# Nanobody mutants against a Pseudomonadota acetyltransferase

Target, an acetyltransferase from Pseudomonadota: MLMIRLAVPADFSVLLSIERRAGERLRGHVAFPVFAAHGLTQDELADGVRQRRLWVVEYDDRIVIGYLLGGELDGGFHIRQMDVDPAYGRRGHGRALLRHACMVGRAEGYRQALLTTLRDVRWNAPFYRSEGFAELPIALQGEQMRAVLTHEQALGFPMHLRVAMAKPLGD

Starting nanobody, numbered sequentially along the chain: QLQLVESGGGLVQAGGSLRLSCTASGSADTAGWFRQGPGKEREFVASISISSGSTYYVDSVKGRFTISRDNAKNTLYLQMNSLKSEDTAVYYCAAFRYSGYPLNLHWGKGTRVTVSS

The two are predicted to dock like this:
Amino acid sequence: MLMIRLAVPADFSVLLSIERRAGERLRGHVAFPVFAAHGLTQDELADGVRQRRLWVVEYDDRIVIGYLLGGELDGGFHIRQMDVDPAYGRRGHGRALLRHACMVGRAEGYRQALLTTLRDVRWNAPFYRSEGFAELPIALQGEQMRAVLTHEQALGFPMHLRVAMAKPLGD
Amino acid sequence: QLQLVESGGGLVQAGGSLRLSCTASGSADTAGWFRQGPGKEREFVASISISSGSTYYVDSVKGRFTISRDNAKNTLYLQMNSLKSEDTAVYYCAAFRYSGYPLNLHWGKGTRVTVSS
């Protein structure tokens, strides 16, 4: 039984654990050192709760197994980070979180969802493409998306493997 | 409003050293240095994560430049050794903070470094 709800502070420790476990799936990828060195902070999670932009998915109404942190970027709905516990992977939980967050964004009047991800990781760009996201070319990127990409460069991401993507949330 | 003030630029002979400083009016999540050479686009030089202390450098400066910080003073440093004419640029301090999400990118006004032969 899947249930998606807004996070509460009591969830934070399990969310950080899920982030660490999910990041291990990237061991061997050139971007892994970036994920290993940089994780979500308590303050970021608290801001997500205050802004009603942090969702969790519960397995069997008891166990938090994944999360999605959202926000706003260039006037669009930003998918900042999403992770599912690897023990519960490949069961549609990430898809359910993404669709829930996009539904909220549409209901709140956002015309598109935006994100950055890795081109060459199966559960990254290929996954988002299957959910209706397409590459957002540089000419259509706003100032806030450019700031996100500049930050990712400064964190050491291999920028040729980083891609900005967008999905319409319209009528 | 995060304010960033750079200092330490100047004229130096090739092979010499300079230390750049950047004092911030508040905290950041990531801080770094970018530079813009004559007729070029602004390019990344070095960064440091405030929470983890992790550093990252563009290949052309590895082994010559060291980024560091003093959290008590909200000050970022770039120690530049073995300077080359190619390092001539205006150097900009950058700070990335989540206060006031979305991610806020703040720039200083820059400090000029000229490396003479």
């Amino acid at each position: 039984m899947l249930m998606i709800r807004l996070a509460v502070p009591a969830d934070f420790s399990v969310l950080l654990s899920i982030e660490r476990r999910a990041g291990e799936r990237l061991r061997g990828h050139v971007a892994f050192p970036v994920f290993a060195a940089h994780g979500l902070t308590q303050d970021e999670l608290a801001d997500g709760v205050r802004q009603r932009r942090l969702w969790v998915v519960e397995y069997d109404d008891r166990i938090v197994i994944g999360y999605l942190l959202g926000g706003e970027l260039d006037g669009g709905f930003h998918i900042r980070q999403m992770d599912v516990d690897p023990a519960y992977g490949r069961r549609g939980h990430g898809r359910a979180l993404l669709r829930h967050a996009c539904m909220v964004g549409r209901a709140e009047g956002y015309r598109q969802a935006l994100l950055t991800t890795l081109r060459d990781v199966r559960w990254n760009a290929p996954f988002y493409r299957s959910e209706g996201f397409a590459e957002l070319p540089i000419a259509l990127q706003g100032e806030q998306m450019r700031a996100v990409l500049t930050h990712e460069q400064a964190l050491g991401f291999p920028m040729h493997l980083r891609v900005a993507m967008a999905k319409p949330l319209g009528d | 409003q995060l304010q960033l003030v750079e200092s330490g630029g100047g004229l130096v002979q090739a092979g010499g050293s300079l230390r750049l400083s950047c004092t911030a009016s508040g905290s950041a999540d990531t801080a770094g240095w970018f530079r813009q050479g004559p007729g070029k686009e602004r390019e990344f030089v070095a960064s440091i994560s405030i929470s983890s202390g992790s550093t990252y450098y563009v290949d052309s400066v590895k082994g010559r430049f060291t980024i560091s910080r003093d959290n008590a003073k909200n000050t970022l440093y770039l120690q530049m050794n073995s300077l080359k004419s190619e390092d001539t640029a205006v150097y900009y301090c950058a700070a990335f903070r989540y206060s006031g999400y979305p991610l806020n990118l703040h720039w200083g006004k820059g400090t000029r470094v000229t490396v003479s032969s």

All structures and binding outcomes here were computed predictions, not laboratory measurements.

## CDR3 and CDR2 at the target's histidines

The first mutant, p.Tyr98Trp, changed a tyrosine in the binder's CDR3 that rested against target Glu44 and His151. As a result, predicted affinity increased greatly, and this became the working design. Trp98 lay against target strand residues His78 and Arg80, while binder Tyr101 lost its hydrogen bond to His78 and its contact with Arg80 and reached target Gln51. The broader indole probably offered a better surface for the flat histidine and arginine groups.

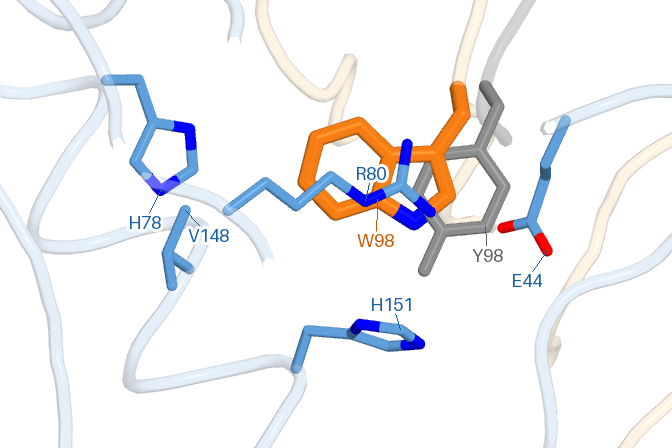
p.Tyr98Trp, with the old side chain in gray, the new one in orange, and target Glu44, His78, Arg80 and His151 in blue. The close-ups each come from a single predicted structure, whose polar contacts are dashed; the description keeps to bonds found in a majority of the models.

In CDR2, p.Ser52Ile replaced a serine that only grazed target Ala37 and His38. Introduced into this binder, it was a major setback for predicted binding. Ile52 leaned on Ala37 and binder Leu103 reached target Leu73, but Leu103 left target Ala147, and binder Phe96 left target Thr150 and Ala154. Accommodating the branched side chain may have tilted the nanobody away from the helix carrying those last three target residues.

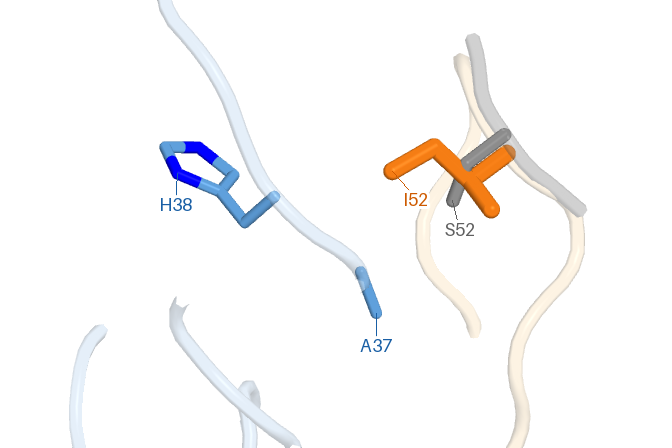
p.Ser52Ile beside target Ala37 and His38.

The double mutant p.Ser49Asn/p.Phe96Tyr altered a CDR2 serine that brushed target His38 and a CDR3 phenylalanine seated on target Thr150, His151 and Ala154. In the working design, the pair produced a large loss in modelled binding. The nanobody could not be placed reliably, so no new contacts could be read, and this mutant alone could not separate the two mutations.

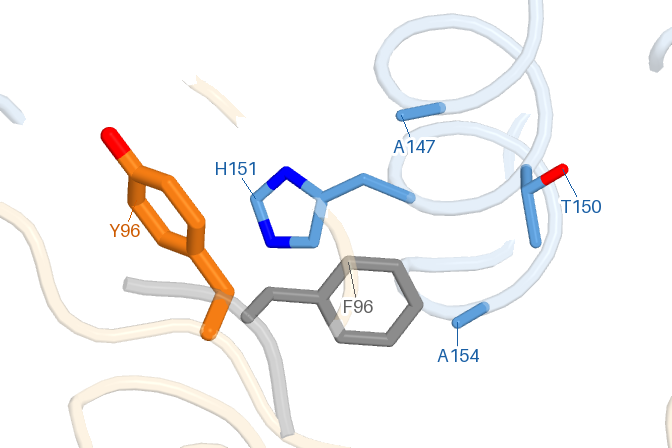
p.Phe96Tyr, overlaid on the earlier design's pose, with target Ala147, Thr150, His151 and Ala154.

With p.Trp98Gln, the binder exchanged the indole lying on target His78 and Arg80 for a flexible amide. In the prediction, this looked like a much worse binder than the working design. Gln98 only skimmed target His151. Binder Tyr101 formed hydrogen bonds to His78 and the backbone of target Glu72 but left target Gln51, and binder Tyr56 and Leu103 lost target Leu155 and Ala147, respectively. The added hydrogen bonds apparently could not replace aromatic packing.

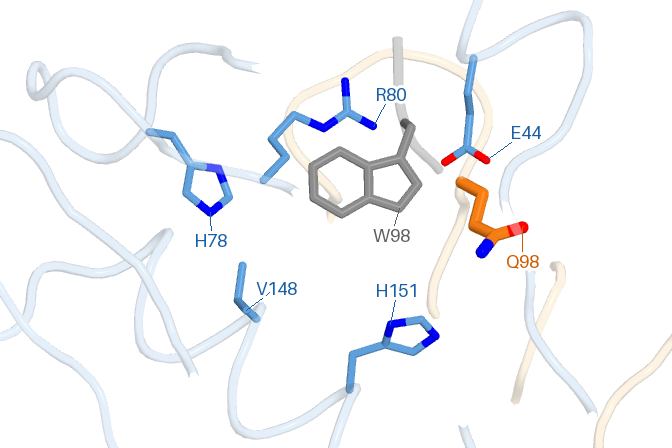
p.Trp98Gln among target Glu44, His78, Arg80 and His151.

The mutation p.Ser54Val changed another CDR2 serine at the fringe of target Ala37 and His38. The predicted verdict for binding was improvement, and Val54 joined Trp98 in the working design. The valine settled against both loop residues without altering contacts elsewhere. A small nonpolar group probably suited the alanine methyl and the histidine ring better than a hydroxyl did.

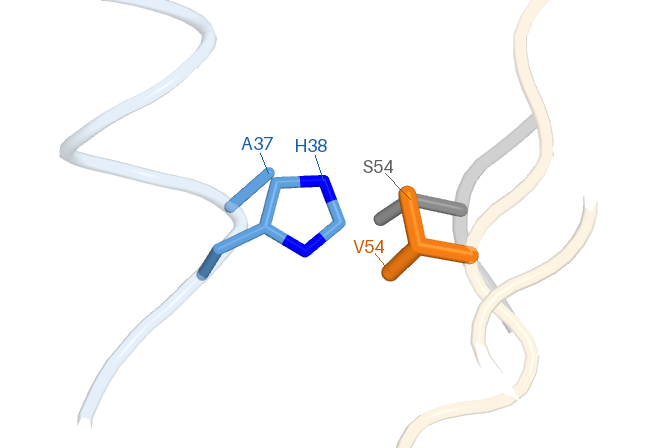
p.Ser54Val beside target Ala37 and His38.

## Along the Gln144–Leu155 helix and the His38 loop of the target

In p.Ser47Leu/p.Leu103Val, both mutations faced the target helix. Binder Ser47 had touched Ala154 and hydrogen-bonded to its backbone, while binder Leu103 had covered Ala147, Val148 and His151. The bottom line was much poorer predicted binding, with no dependable placement of the nanobody. Leucine could not supply the side-chain hydrogen bond and valine had less reach, so either change, or both, might have been responsible.

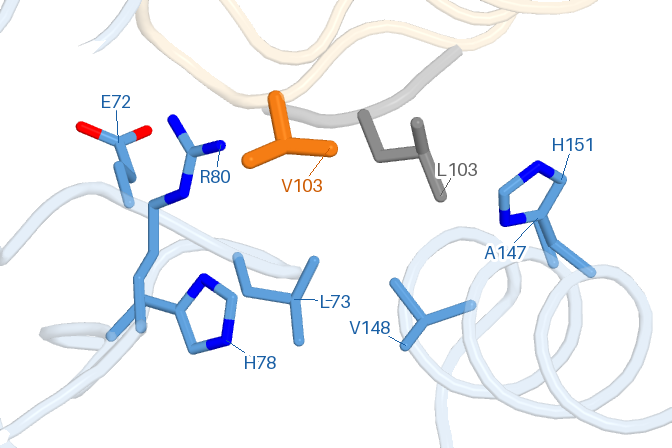
p.Leu103Val with target Ala147, Val148, His151 and nearby residues including His78 and Arg80.

The mutant p.Ser49Lys put a long, charged side chain in place of the binder serine lightly touching target His38. Predicted affinity held about level, and the mutation was not kept. Lys49 lay along His38, but the added contact brought no evident benefit, perhaps because restraining a flexible lysine offset the packing.

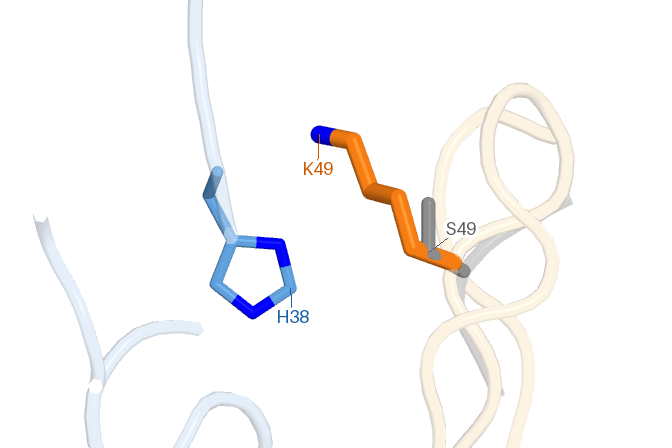
p.Ser49Lys next to target His38.

Nearby, p.Ser51Thr added a methyl group to a binder serine in marginal contact with target Thr41. It was a neutral change for modelled binding, and the working design kept Ser51. Thr51 found no lasting partner, and binder Pro102 lost a contact with target Leu73. This position seemed to contribute little with either side chain.

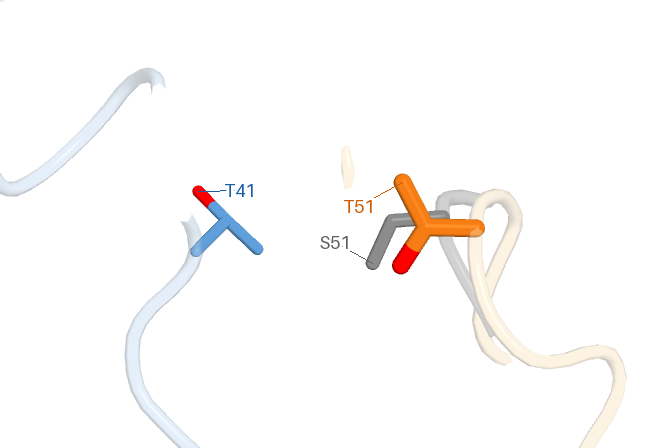
p.Ser51Thr near target Thr41.

At the end of the target helix, binder Tyr56 rested on Leu155 and Gly156, and p.Tyr56Ile replaced its ring with a branched chain. This produced a loss in predicted binding and was dropped. Ile56 retained Leu155 but not Gly156, and binder Pro102 again left target Leu73. The longer, flatter tyrosine probably spanned the helix end better.

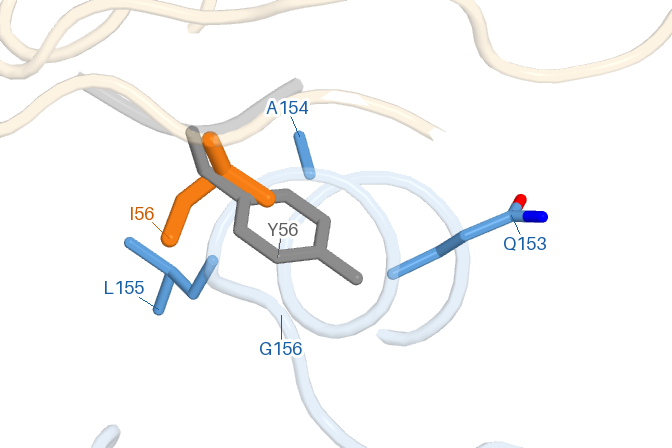
p.Tyr56Ile with target Gln153, Ala154, Leu155 and Gly156.

## Around target His151

On its own, p.Phe96Tyr added just a hydroxyl to the binder ring seated on target Thr150, His151 and Ala154. As modelled, the mutant looked like a far worse binder than the working design, and no trustworthy complex emerged. The ring probably occupied a snug site with no room or partner for a hydroxyl. This mutation could therefore have accounted for the earlier double mutant's loss, leaving the effect of p.Ser49Asn unknown.

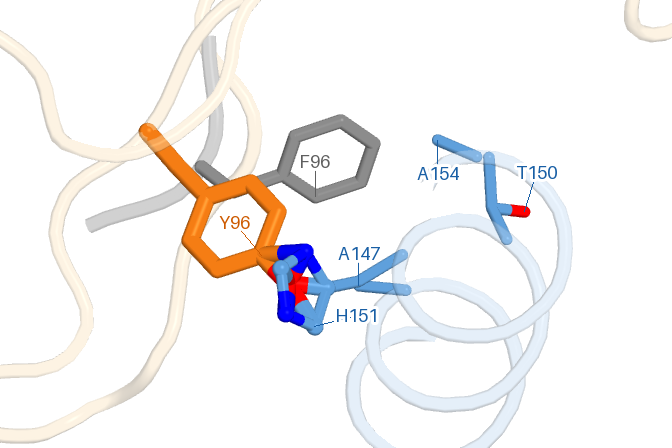
p.Phe96Tyr against target Ala147, Thr150, His151 and Ala154.

In CDR1, p.Thr30Gln replaced a threonine that both touched and hydrogen-bonded to target His151. The computed verdict for binding was severe impairment, and the nanobody's position became uncertain. Although glutamine is also polar, its greater length probably put its hydrogen-bonding group out of register with the histidine.

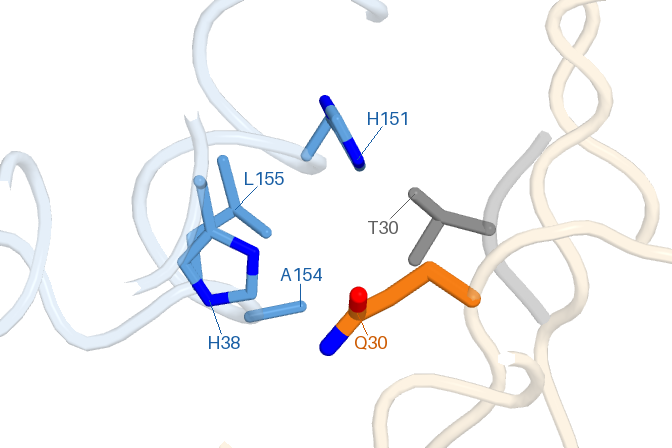
p.Thr30Gln with target His38, His151, Ala154 and Leu155.

The pair p.Tyr56Ala/p.Phe96Pro removed two binder rings, the first from target Leu155 and Gly156, the second from target Thr150, His151 and Ala154. The upshot was far poorer predicted binding, without a credible bound arrangement. Lost packing along the helix was a likely cause, and proline may also have distorted the base of CDR3, but the contributions could not be separated.

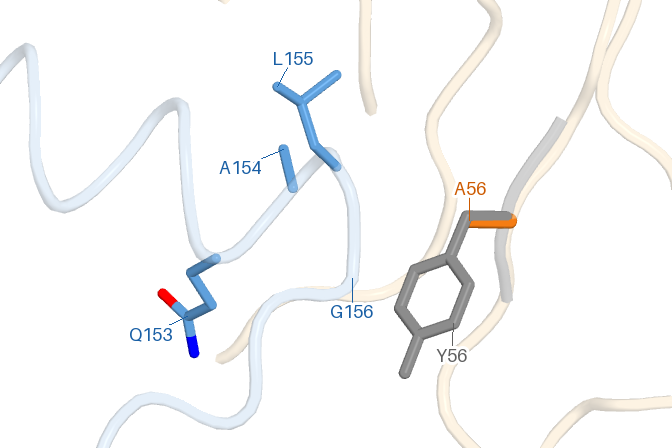
p.Tyr56Ala, overlaid on the earlier design's pose, with target Gln153, Ala154, Leu155 and Gly156.

The mutant p.Phe96Tyr/p.Trp98Asp changed the CDR3 rings that met the target helix and target His78 and Arg80, respectively. Expected affinity decreased sharply, and the complex was too uncertain to interpret. Aspartate could in principle pair with Arg80, but it did not rescue a binder carrying Tyr96. Since p.Phe96Tyr was damaging alone, the effect of Asp98 remained unresolved.

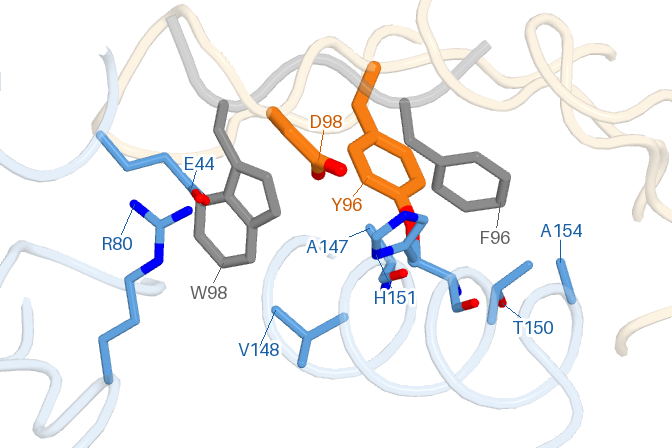
p.Phe96Tyr/p.Trp98Asp with target Glu44, Arg80, Thr150, His151 and Ala154.

## The rim near target His38 and Gln51

The mutation p.Ser49Tyr placed a ring where the binder serine had just reached target His38. It was a large setback for predicted binding. Tyr49 pressed against His38 and hydrogen-bonded to the backbone of target Gly39, but binder Phe96 lost target Thr150 and Ala154, and binder Pro102 lost target Leu73. Flexible lysine had been tolerated here, so the rigid ring may have levered the binder off the helix.

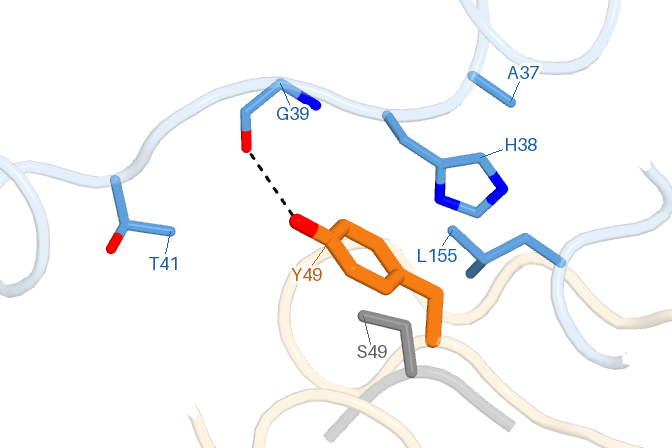
p.Ser49Tyr with target Ala37, His38, Gly39 and Thr41.

The mutant p.Ala31Met/p.Tyr101Gly enlarged a binder alanine that had no stable target contact and removed a CDR3 ring that touched target Gln51 and Gly71. Together they produced a gain in predicted binding, and both were kept. Neither new residue engaged the target steadily, and binder Pro102 and Leu103 lost target Leu73 and Ala147, respectively, so the contacts did not explain the gain. Methionine might have improved internal packing, or glycine might have relaxed the loop, but neither was tested alone.

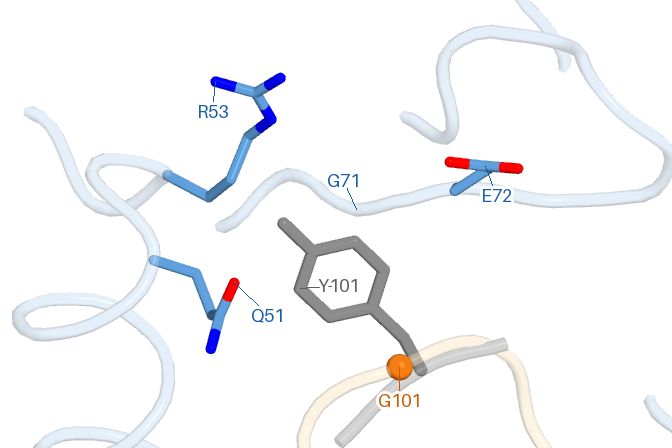
p.Tyr101Gly with target Gln51, Arg53, Gly71 and Glu72.

## The whole interface

The best design overall was p.Ala31Met/p.Ser54Val/p.Tyr98Trp/p.Tyr101Gly, with a confidently modelled interface and far better predicted binding than the starting nanobody.

Its sequence: QLQLVESGGGLVQAGGSLRLSCTASGSADTMGWFRQGPGKEREFVASISISSGVTYYVDSVKGRFTISRDNAKNTLYLQMNSLKSEDTAVYYCAAFRWSGGPLNLHWGKGTRVTVSS

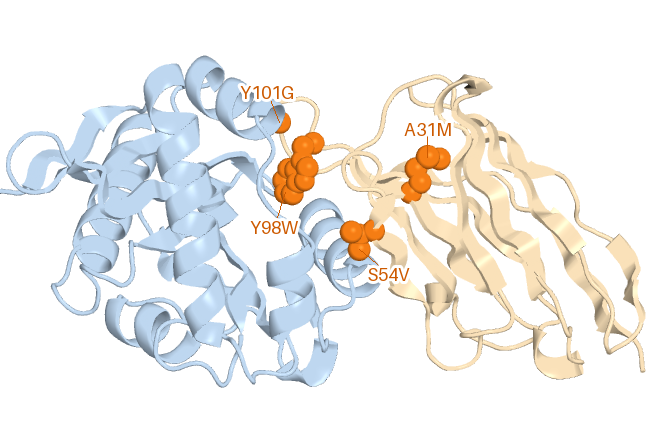
The final complex, with the target in pale blue, the binder in pale orange, and side chains that differ from the start as orange spheres.

The predictions favored a close fit to the target's Gln144–Leu155 helix. On the binder, this meant phenylalanine at 96, a short hydrogen-bonding threonine at 30 for target His151, and tyrosine at 56 across the helix end. Binder Ser47 added a hydrogen bond to the helix backbone, and Phe34, Phe44, Pro102, Leu103 and Leu105 added nonpolar packing, although none of these was varied alone. Beyond the helix, the predictions favored a broad tryptophan at 98 for target His78 and Arg80, a small hydrophobic valine at 54 for target Ala37 and His38, and binder Met31 with Gly101 as a pair.

The binder changes they disfavored were a hydroxyl on the ring at 96, glutamine at 30 or 98, isoleucine at 52 or 56, and tyrosine at 49. New contacts with the target's His38 loop helped predicted binding only when binder Phe96 stayed seated on the helix.